The target is zebrafish 8-oxo-dGDP phosphatase NUDT18.

Target sequence: MDSQSSILEENLEKILRGEGLEFDSVAEQVDPVTLRKNVCYIVGAVIFNSKEEVLMVQEAKRECYGRWYLPAGRMEECESILEALQREVREEAGIDCQPITLLLVQEQGPRWVRFIFLAEETGGSLKTTAEADDESLQAHWWDRKSPLPLRAHDILSLIDAGLKYRRNPWFPVTQPVDFPCHVVCQRLFLTFISSRADADDRLWLLMSNNNTSHHPRLPIVVSFRTYISKAVSKLIEDCMPSSYISVHIRGILGVQHNGRIPGKTDGICFNTLVLLENTEEGAEIGSPPSLETDCYRWQEVTNQGLKAKIIERIKDGSVLPFQSL

Starting nanobody, numbered sequentially along the chain: QVQLQESGGGLVQAGGSLRLSCTTSGFFFSYYSMSWFRQAPGEEREFVGAISGMGRRTDYADSVEGRFTISRDNAKNTFYLQMNSLKTEDTAVYYCAHDIFGQSYGLTEEYFDYWGQGTQVTVSS

Modelled complex:
């Protein structure tokens, strides 16, 4: 048990740092997803110059011709998420870039995911109208104040988030890591916290029992035909009394993707921080909810350093945001 | 049940100061970021500022930075907006808001699930 506890703590630290773990999915018989057939991944970039002007591209597509947007586009086969970002910025804006961090992950169920990055210019030259093509008409630095006919206004909050992160980061640098995954899923860093006025908070994690493993692992939930975020609620309904449990998805600790083998490694694993609250009235609940299955167990985090790191991430909201559209 | 209650609004002369409070219940207050918004007559709600659960990080709208300060007292489940050097443009109904995800980045009103009833601040010239 001591060596298994040390392995668990090392793995938890890796996830907290955004490093990820090899995907060793449990038991569910699920067909792999396939990019451009049943999943669509979008990348988009927020890039500032030294004047804090943001890189914008003028759309060439008929539906939004002449309107302005962030550099953005669909991932192609056999690309990493970071490679897709760099390709799209180069194709649409003429700019080479280095990704700094994810700013936001957006989803519309398991079939559509958008990755928004803060990135920095490392080379290239702004695309001019003489270089206009099907990808874009031109690119410019926008002062964020002058009138500009935007394709859509959803990017304004993303630009603001990028600026604020650049000035004062509030979550650790989080970039996709190179691990294969065959489905769209979440590895759950699922927490329950007992808080009392006269004592330190106590922290539990939900752990998976796996017949093929000698050490505890974090639960994995696979998304099927509904929003990725709602798959957590199904796990809760399956394993504990859910009528008094409030589920709070706090954000993403990391993103795992590889993309090397079309139809086999086109999946994504999100390492997701979740907080459970007991809404039963009239009592301070000192223990996590009872489990109605032996597939899972509660593990108290007794390592004070690790507990403090997890609680601070939750209290300060120091996680990559995850938005369902 | 999540509840948010603002207090401390009123009439103040330009250049003056005012302190708003938001008292909360029904959730683990120290585990969530909290935000202030405001709405002037005929305008949409706009972000004023936010504070993280431990109070280590604050964010402010450009229009109020340097003049407004957000703080929190987790023992009292209350957070505050100290408004200094008030201008007539600061006249608005001020709301406290709670984001169920515990993150206050992105800062438009559609990301917030719970709101107080509001408190009126009027700055006279």
């Amino acid at each position: 048990m001591d060596s298994q506890s040390s392995i668990l703590e090392e793995n938890l630290e890796k996830i907290l740092r955004g490093e990820g773990l090899e995907f060793d999915s449990v038991a569910e018989q699920v067909d792999p997803v396939t990019l451009r057939k049943n999943v669509c991944y979008i990348v988009g970039a927020v890039i500032f110059n030294s004047k804090e002007e943001v890189l914008m591209v003028q759309e060439a597509k008929r539906e939004c011709y002449g309107r302005w947007y962030l550099p953005a586009g669909r991932m192609e086969e056999c690309e990493s998420i970071l490679e897709a970002l760099q390709r799209e910025v180069r194709e649409e804006a003429g700019i080479d870039c280095q990704p700094i961090t994810l700013l936001l992950v957006q989803e519309q169920g398991p079939r559509w995911v958008r990755f928004i990055f803060l990135a920095e210019e490392t080379g290239g030259s702004l695309k001019t109208t003489a270089e206009a093509d099907d990808e874009s008409l031109q690119a410019h630095w926008w002062d964020r104040k002058s009138p500009l006919p935007l394709r859509a206004h959803d990017i304004l909050s993303l630009i603001d988030a990028g600026l604020k992160y650049r000035r004062n980061p509030w979550f650790p640098v989080t970039q996709p890591v190179d691990f294969p995954c065959h489905v769209v899923c979440q590895r759950l860093f699922l927490t329950f916290i007992s808080s009392r006025a006269d004592a330190d908070d106590r922290l539990w994690l939900l752990m998976s029992n796996n017949n093929t493993s000698h050490h505890p692992r974090l639960p994995i939930v696979v998304s099927f035909r509904t929003y990725i975020s709602k798959a957590v609620s199904k796990l809760i309904e399956d394993c504990m009394p859910s009528s008094y449990i409030s589920v709070h998805i706090r954000g993403i600790l990391g993103v795992q993707h590889n993309g090397r083998i079309p139809g086999k490694t086109d999946g994504i694993c999100f390492n997701t921080l979740v907080l459970l609250e007991n809404t039963e009235e009239g009592a301070e609940i000192g223990s996590p909810p009872s489990l109605e299955t032996d597939c899972y167990r509660w593990q108290e985090v007794t390592n004070q350093g690790l507990k403090a790191k997890i609680i601070e991430r939750i209290k300060d909201g120091s996680v990559l945001p995850f938005q369902s559209l | 049940q999540v509840q948010l209650q603002e207090s401390g609004g009123g009439l103040v002369q330009a250049g003056g100061s005012l302190r708003l409070s938001c008292t909360t219940s029904g959730f683990f207050f120290s585990y969530y970021s909290m935000s202030w918004f405001r709405q002037a007559p005929g305008e949409e709600r706009e972000f004023v500022g936010a504070i993280s659960g431990m109070g280590r990080r604050t964010d402010y709208a450009d229009s109020v930075e340097g003049r407004f300060t957000i703080s929190r007292d987790n023992a009292k489940n209350t957070f505050y907006l100290q408004m200094n050097s008030l201008k007539t443009e600061d006249t608005a109904v001020y709301y406290c808001a709670h984001d169920i995800f515990g993150q206050s980045y992105g800062l438009t009103e559609e990301y917030f699930d719970y709101w107080g009833q509001g408190t009126q601040v009027t700055v006279s010239s």

All structures and binding outcomes here are computed predictions, not measurements.

Does the F101→E substitution in the binder's CDR3 tend to improve or spoil binding?

Result: Neither, by prediction, so the starting design remains the current lead. Phenylalanine rests against target I249, whereas glutamate hydrogen-bonds to that residue's backbone, and both keep a backbone hydrogen bond to target R250. Binder R57 also gains polar contacts with target D316 and S318, so new bonds may offset the lost packing.

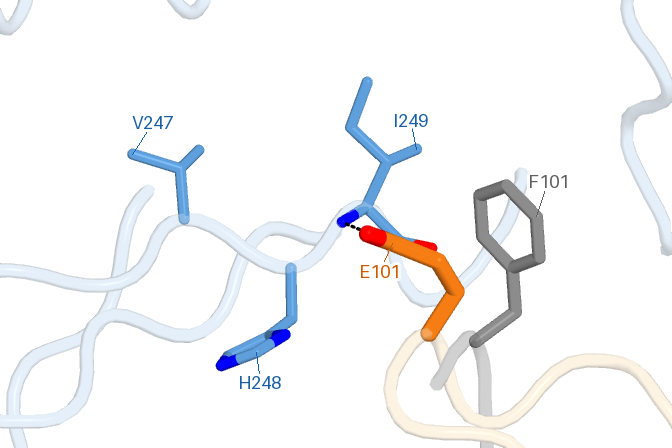
F101→E beside target V247, H248 and I249, with the old side chain gray, the new one orange and target residues blue. Throughout, dashed lines are the polar contacts of just the one model drawn; the text follows the consensus of the predictions, so the two can differ.

Would you keep the Q103→H mutant, also in CDR3, or drop it?

Result: Either way, predicted binding hardly shifts, and the current lead stays. Glutamine lies against target P321, while histidine meets target W170. Binder F101 takes over the P321 contact, in what looks like an even exchange.

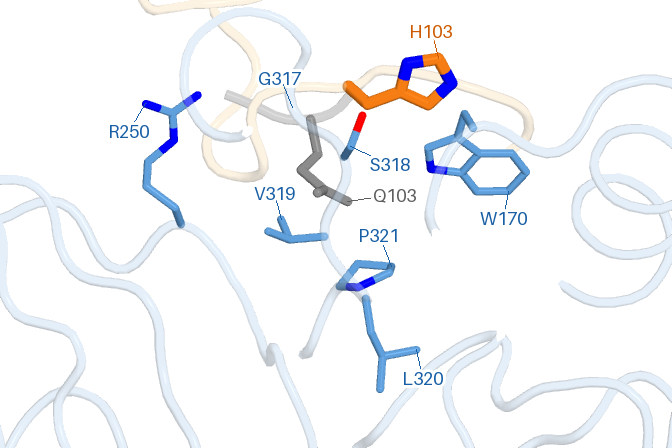
Q103→H among target residues including W170, G317 and P321.

Should we worry that Q103→W might wreck binding?

Result: No, it seems to leave predicted binding alone, and it is not carried forward. Tryptophan leaves target P321 for N168 and G317, with backbone hydrogen bonds to target K164 and G317. The binder shifts, however, separating its S52 from target D316 and its Y105 from target W170. These losses may cancel the gains.

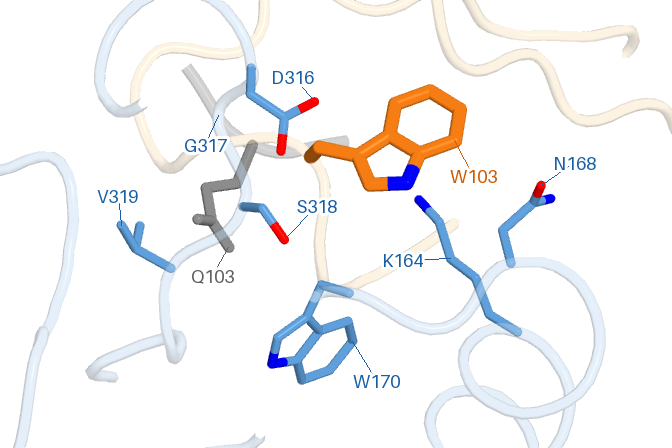
Q103→W with target K164, N168, W170 and G317 nearby.

Does Q103→Y leave the binder's predicted affinity unchanged?

Result: No, predicted affinity increases, and this mutant becomes the current lead. Tyrosine trades target P321 for W170, bringing aromatic side chains together. Histidine reaches W170 without benefit, so that contact alone is unlikely to explain the gain. The difference may lie nearby, where binder F101 now meets target F322 and binder E110 hydrogen-bonds to target Q323.

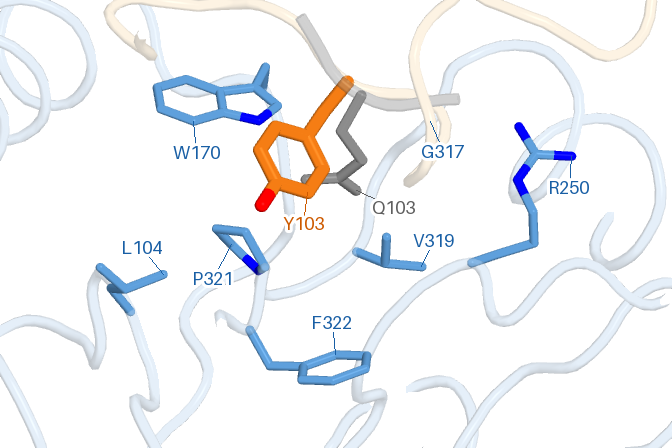
Q103→Y near target W170, G317, P321 and F322.

Suppose E110→L were present in CDR3. Would the nanobody become a poorer binder?

Result: Yes, it is predicted to be poorer, so E110 stays. Leucine's side chain cannot replace glutamate's hydrogen bond to target Q323 and finds no lasting partner. Binder F101 also loses target F322. Both contacts arrived with Y103, which supports the idea that they contribute to its advantage.

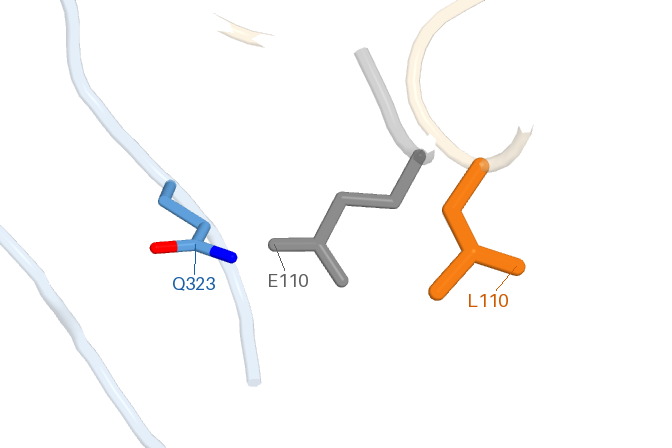
E110→L shown with target Q323.

Is M54→N, in the binder's CDR2, likely to help or hurt binding?

Result: It improves predicted binding greatly, and the mutant becomes the current lead. Methionine lies against target E312, K315 and D316, a charged patch on a helix. Asparagine stays against K315 and D316, hydrogen-bonds to E312 and D316, and pairs its backbone with that of K315. A short polar amide probably suits this surface much better than a greasy side chain.

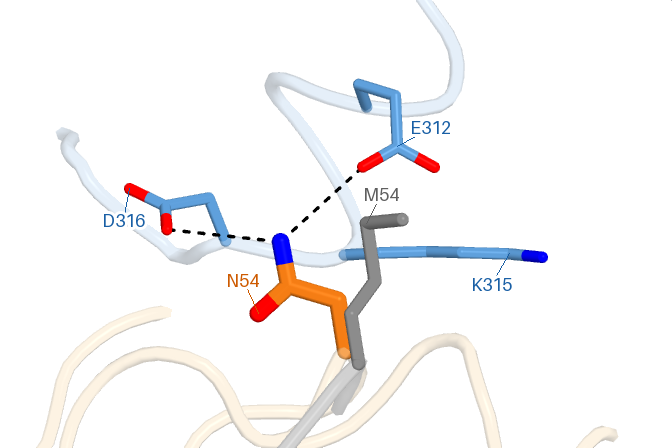
M54→N next to target E312, K315 and D316.

Is H98→R, at the base of CDR3, one to keep or to drop?

Result: Keep it, since predicted binding improves. It joins Y103 and N54 in the current lead. Histidine has no consistent contact with the target, but the longer, positively charged arginine forms a salt bridge with target E277. That pairing apparently outweighs the contacts that binder F28 and Y32 lose with the same glutamate.

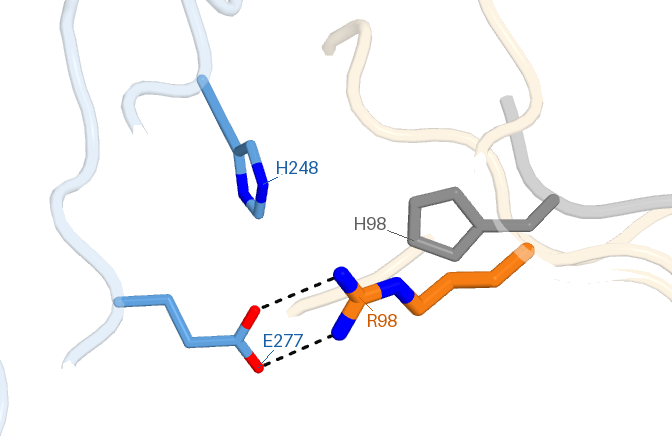
H98→R alongside target H248 and E277.

Is there reason to fear that F101→Y will damage binding?

Result: No, modelled binding is about the same, and the current lead stands. In that lead, phenylalanine sits against target R250, G251, P321 and F322, while tyrosine rests on target I249 instead. New hydrogen bonds elsewhere, including binder S30 to target K315 and binder Y32 to target E277, may compensate.

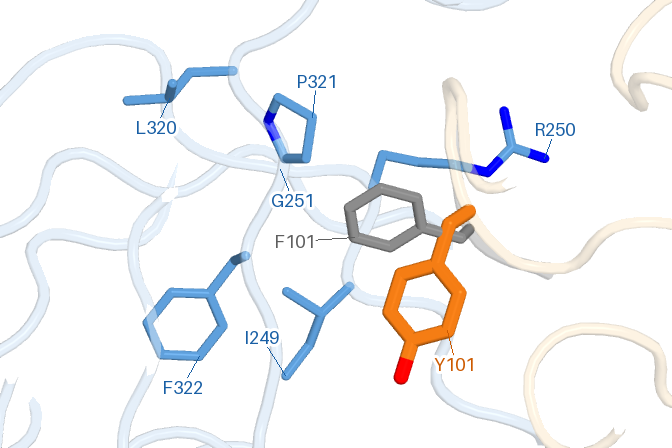
F101→Y amid target I249, R250, G251, P321 and F322.

Does L107→I in CDR3 leave predicted affinity intact?

Result: Yes, it is expected to stay intact, though the substitution is not adopted. Leucine touches target L104, whereas isoleucine, which branches closer to the backbone, makes no stable contact. This suggests that the small hydrophobic contact is dispensable, or that adjustments elsewhere cover for it.

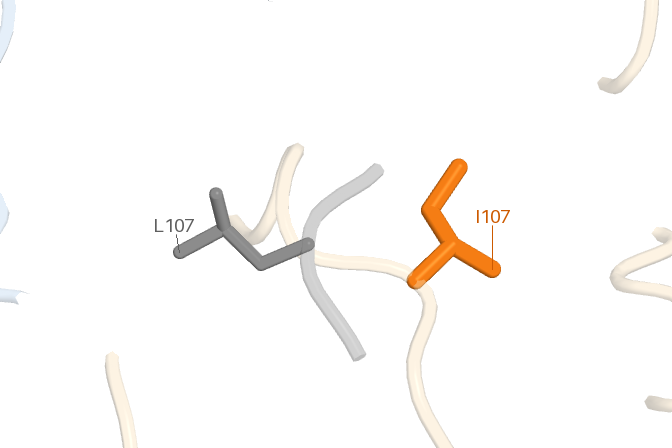
L107→I with the old binder overlaid on the new pose, and no target residue close enough to draw.

If CDR2 carried G53→Y, would the nanobody bind less well?

Result: Yes, it is predicted to bind far less well, so glycine stays. Glycine makes a backbone-to-backbone hydrogen bond with target K315. Tyrosine loses it, instead leaning on target K315 and D316 and hydrogen-bonding to E312. The binder shifts, pulling its F28 off target S194 and S195 and its S30 off K315. The close backbone approach probably leaves no room for a bulky ring.

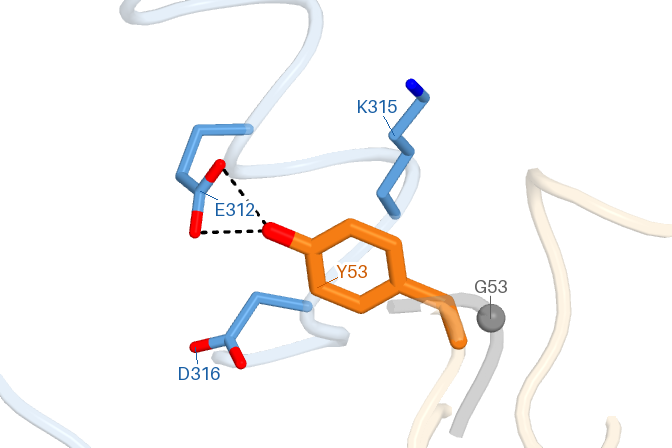
G53→Y beside target E312, K315 and D316.

Would you expect the F101→W substitution to improve binding to the target or to spoil it?

Result: It is predicted to improve it slightly, and this mutant becomes the current lead. Tryptophan keeps phenylalanine's contacts with target P321 and F322, gives up packing against R250 and G251, and reaches Q323. It also makes a backbone hydrogen bond to target R250 and bonds to the backbone of F322, while binder Y111 bonds to the backbone of target S324. The larger ring may cover this strand a little better than phenylalanine, tyrosine or glutamate can.

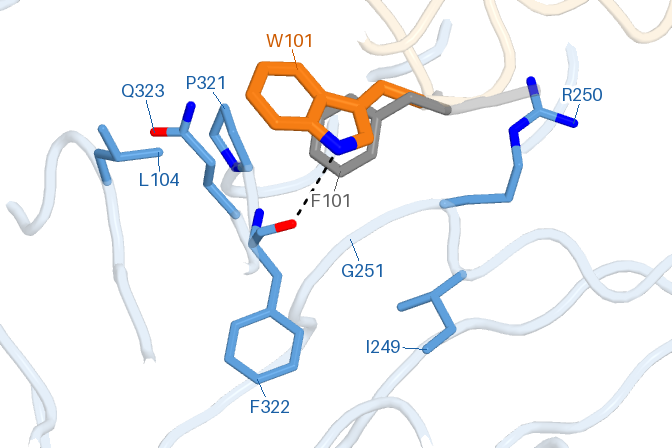
F101→W among target residues including R250, P321, F322 and Q323.

Would you hold on to the CDR3 substitution Y111→H or let it go?

Result: It makes little difference to computed binding, so the current lead keeps tyrosine. Tyrosine lies against target Q323 and hydrogen-bonds to the S324 backbone, while histidine has no persistent partner. Binder W101 also loses its bond to the backbone of target F322. New contacts from binder D59 and Y60 to target K164 may balance these losses.

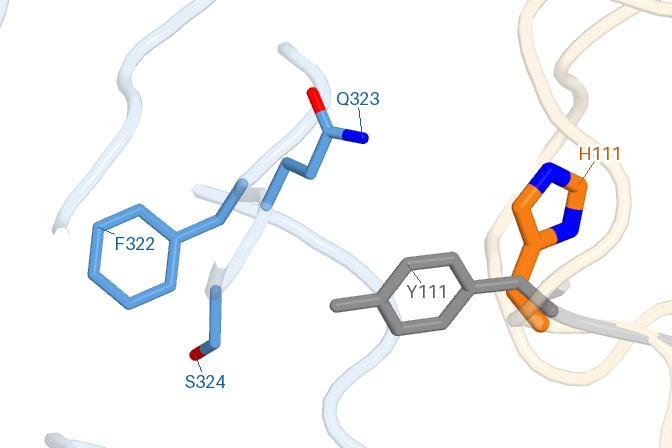
Y111→H near target F322, Q323 and S324.

Should we be concerned that G26→Y in CDR1 could spoil binding?

Result: No, predicted binding appears unaffected, and the current lead is unchanged. Glycine only grazes target E277, and tyrosine just brushes target T279 and E281. Unlike binder position 53, this site seems to lie at the rim of the interface, with space for a ring but little for it to grip.

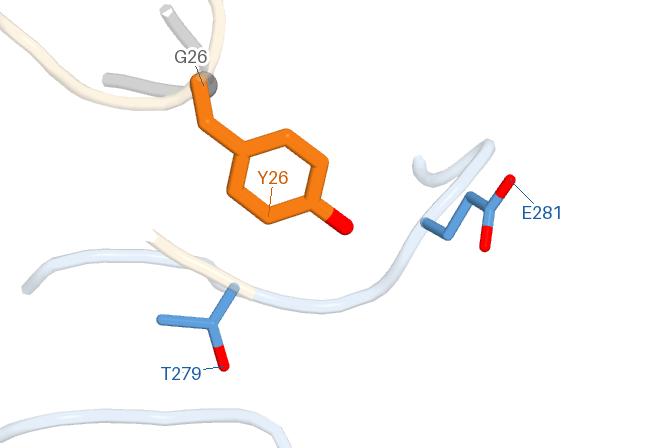
G26→Y shown with target T279 and E281.

Does predicted affinity hold steady with F28→L in CDR1?

Result: Yes, modelled affinity is about the same, and phenylalanine is retained. Both side chains sit against target I193 and S195, which suggests that this patch accepts a hydrophobic partner with or without an aromatic ring.

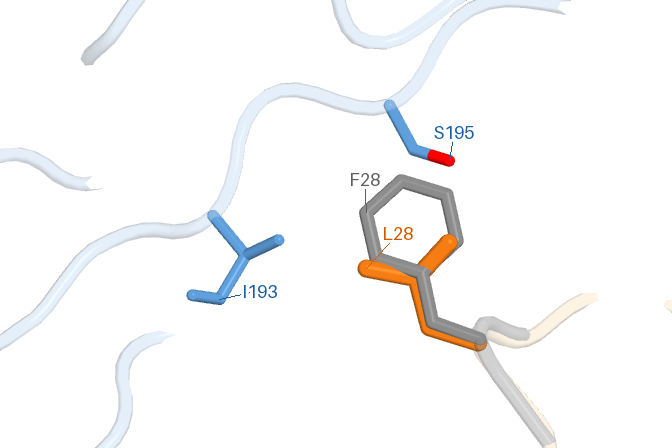
F28→L next to target I193 and S195.

The best design in the series combines M54→N, H98→R, F101→W and Q103→Y, and is predicted to bind far better than the starting nanobody.

Final sequence: QVQLQESGGGLVQAGGSLRLSCTTSGFFFSYYSMSWFRQAPGEEREFVGAISGNGRRTDYADSVEGRFTISRDNAKNTFYLQMNSLKTEDTAVYYCARDIWGYSYGLTEEYFDYWGQGTQVTVSS

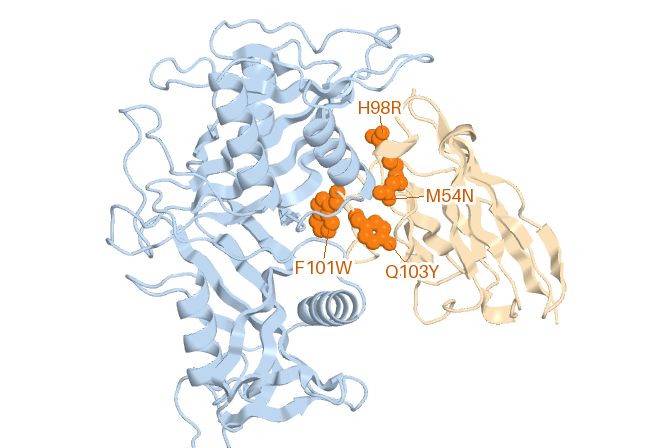
The whole final complex, with the target pale blue, the binder pale orange and side chains that differ from the start as orange spheres.

For this target, the predictions favor a compact, polar CDR2 against the helix bearing E312, K315 and D316. The largest effects fall here: glycine at binder position 53 appears to allow a close backbone approach, and asparagine at 54 supplies hydrogen bonds. In CDR3, they favor arginine at 98 opposite target E277, tyrosine at 103 against target W170 and, by a small margin, tryptophan at 101 along target P321 to Q323. Binder Y31 and Y105 also sit well within the modelled interface, though no mutant tests them.

The predictions argue against a bulky ring at binder position 53, and against replacing glutamate with leucine at 110. Binder positions 26, 28, 107 and 111 tolerate the substitutions tried, with no predicted gain.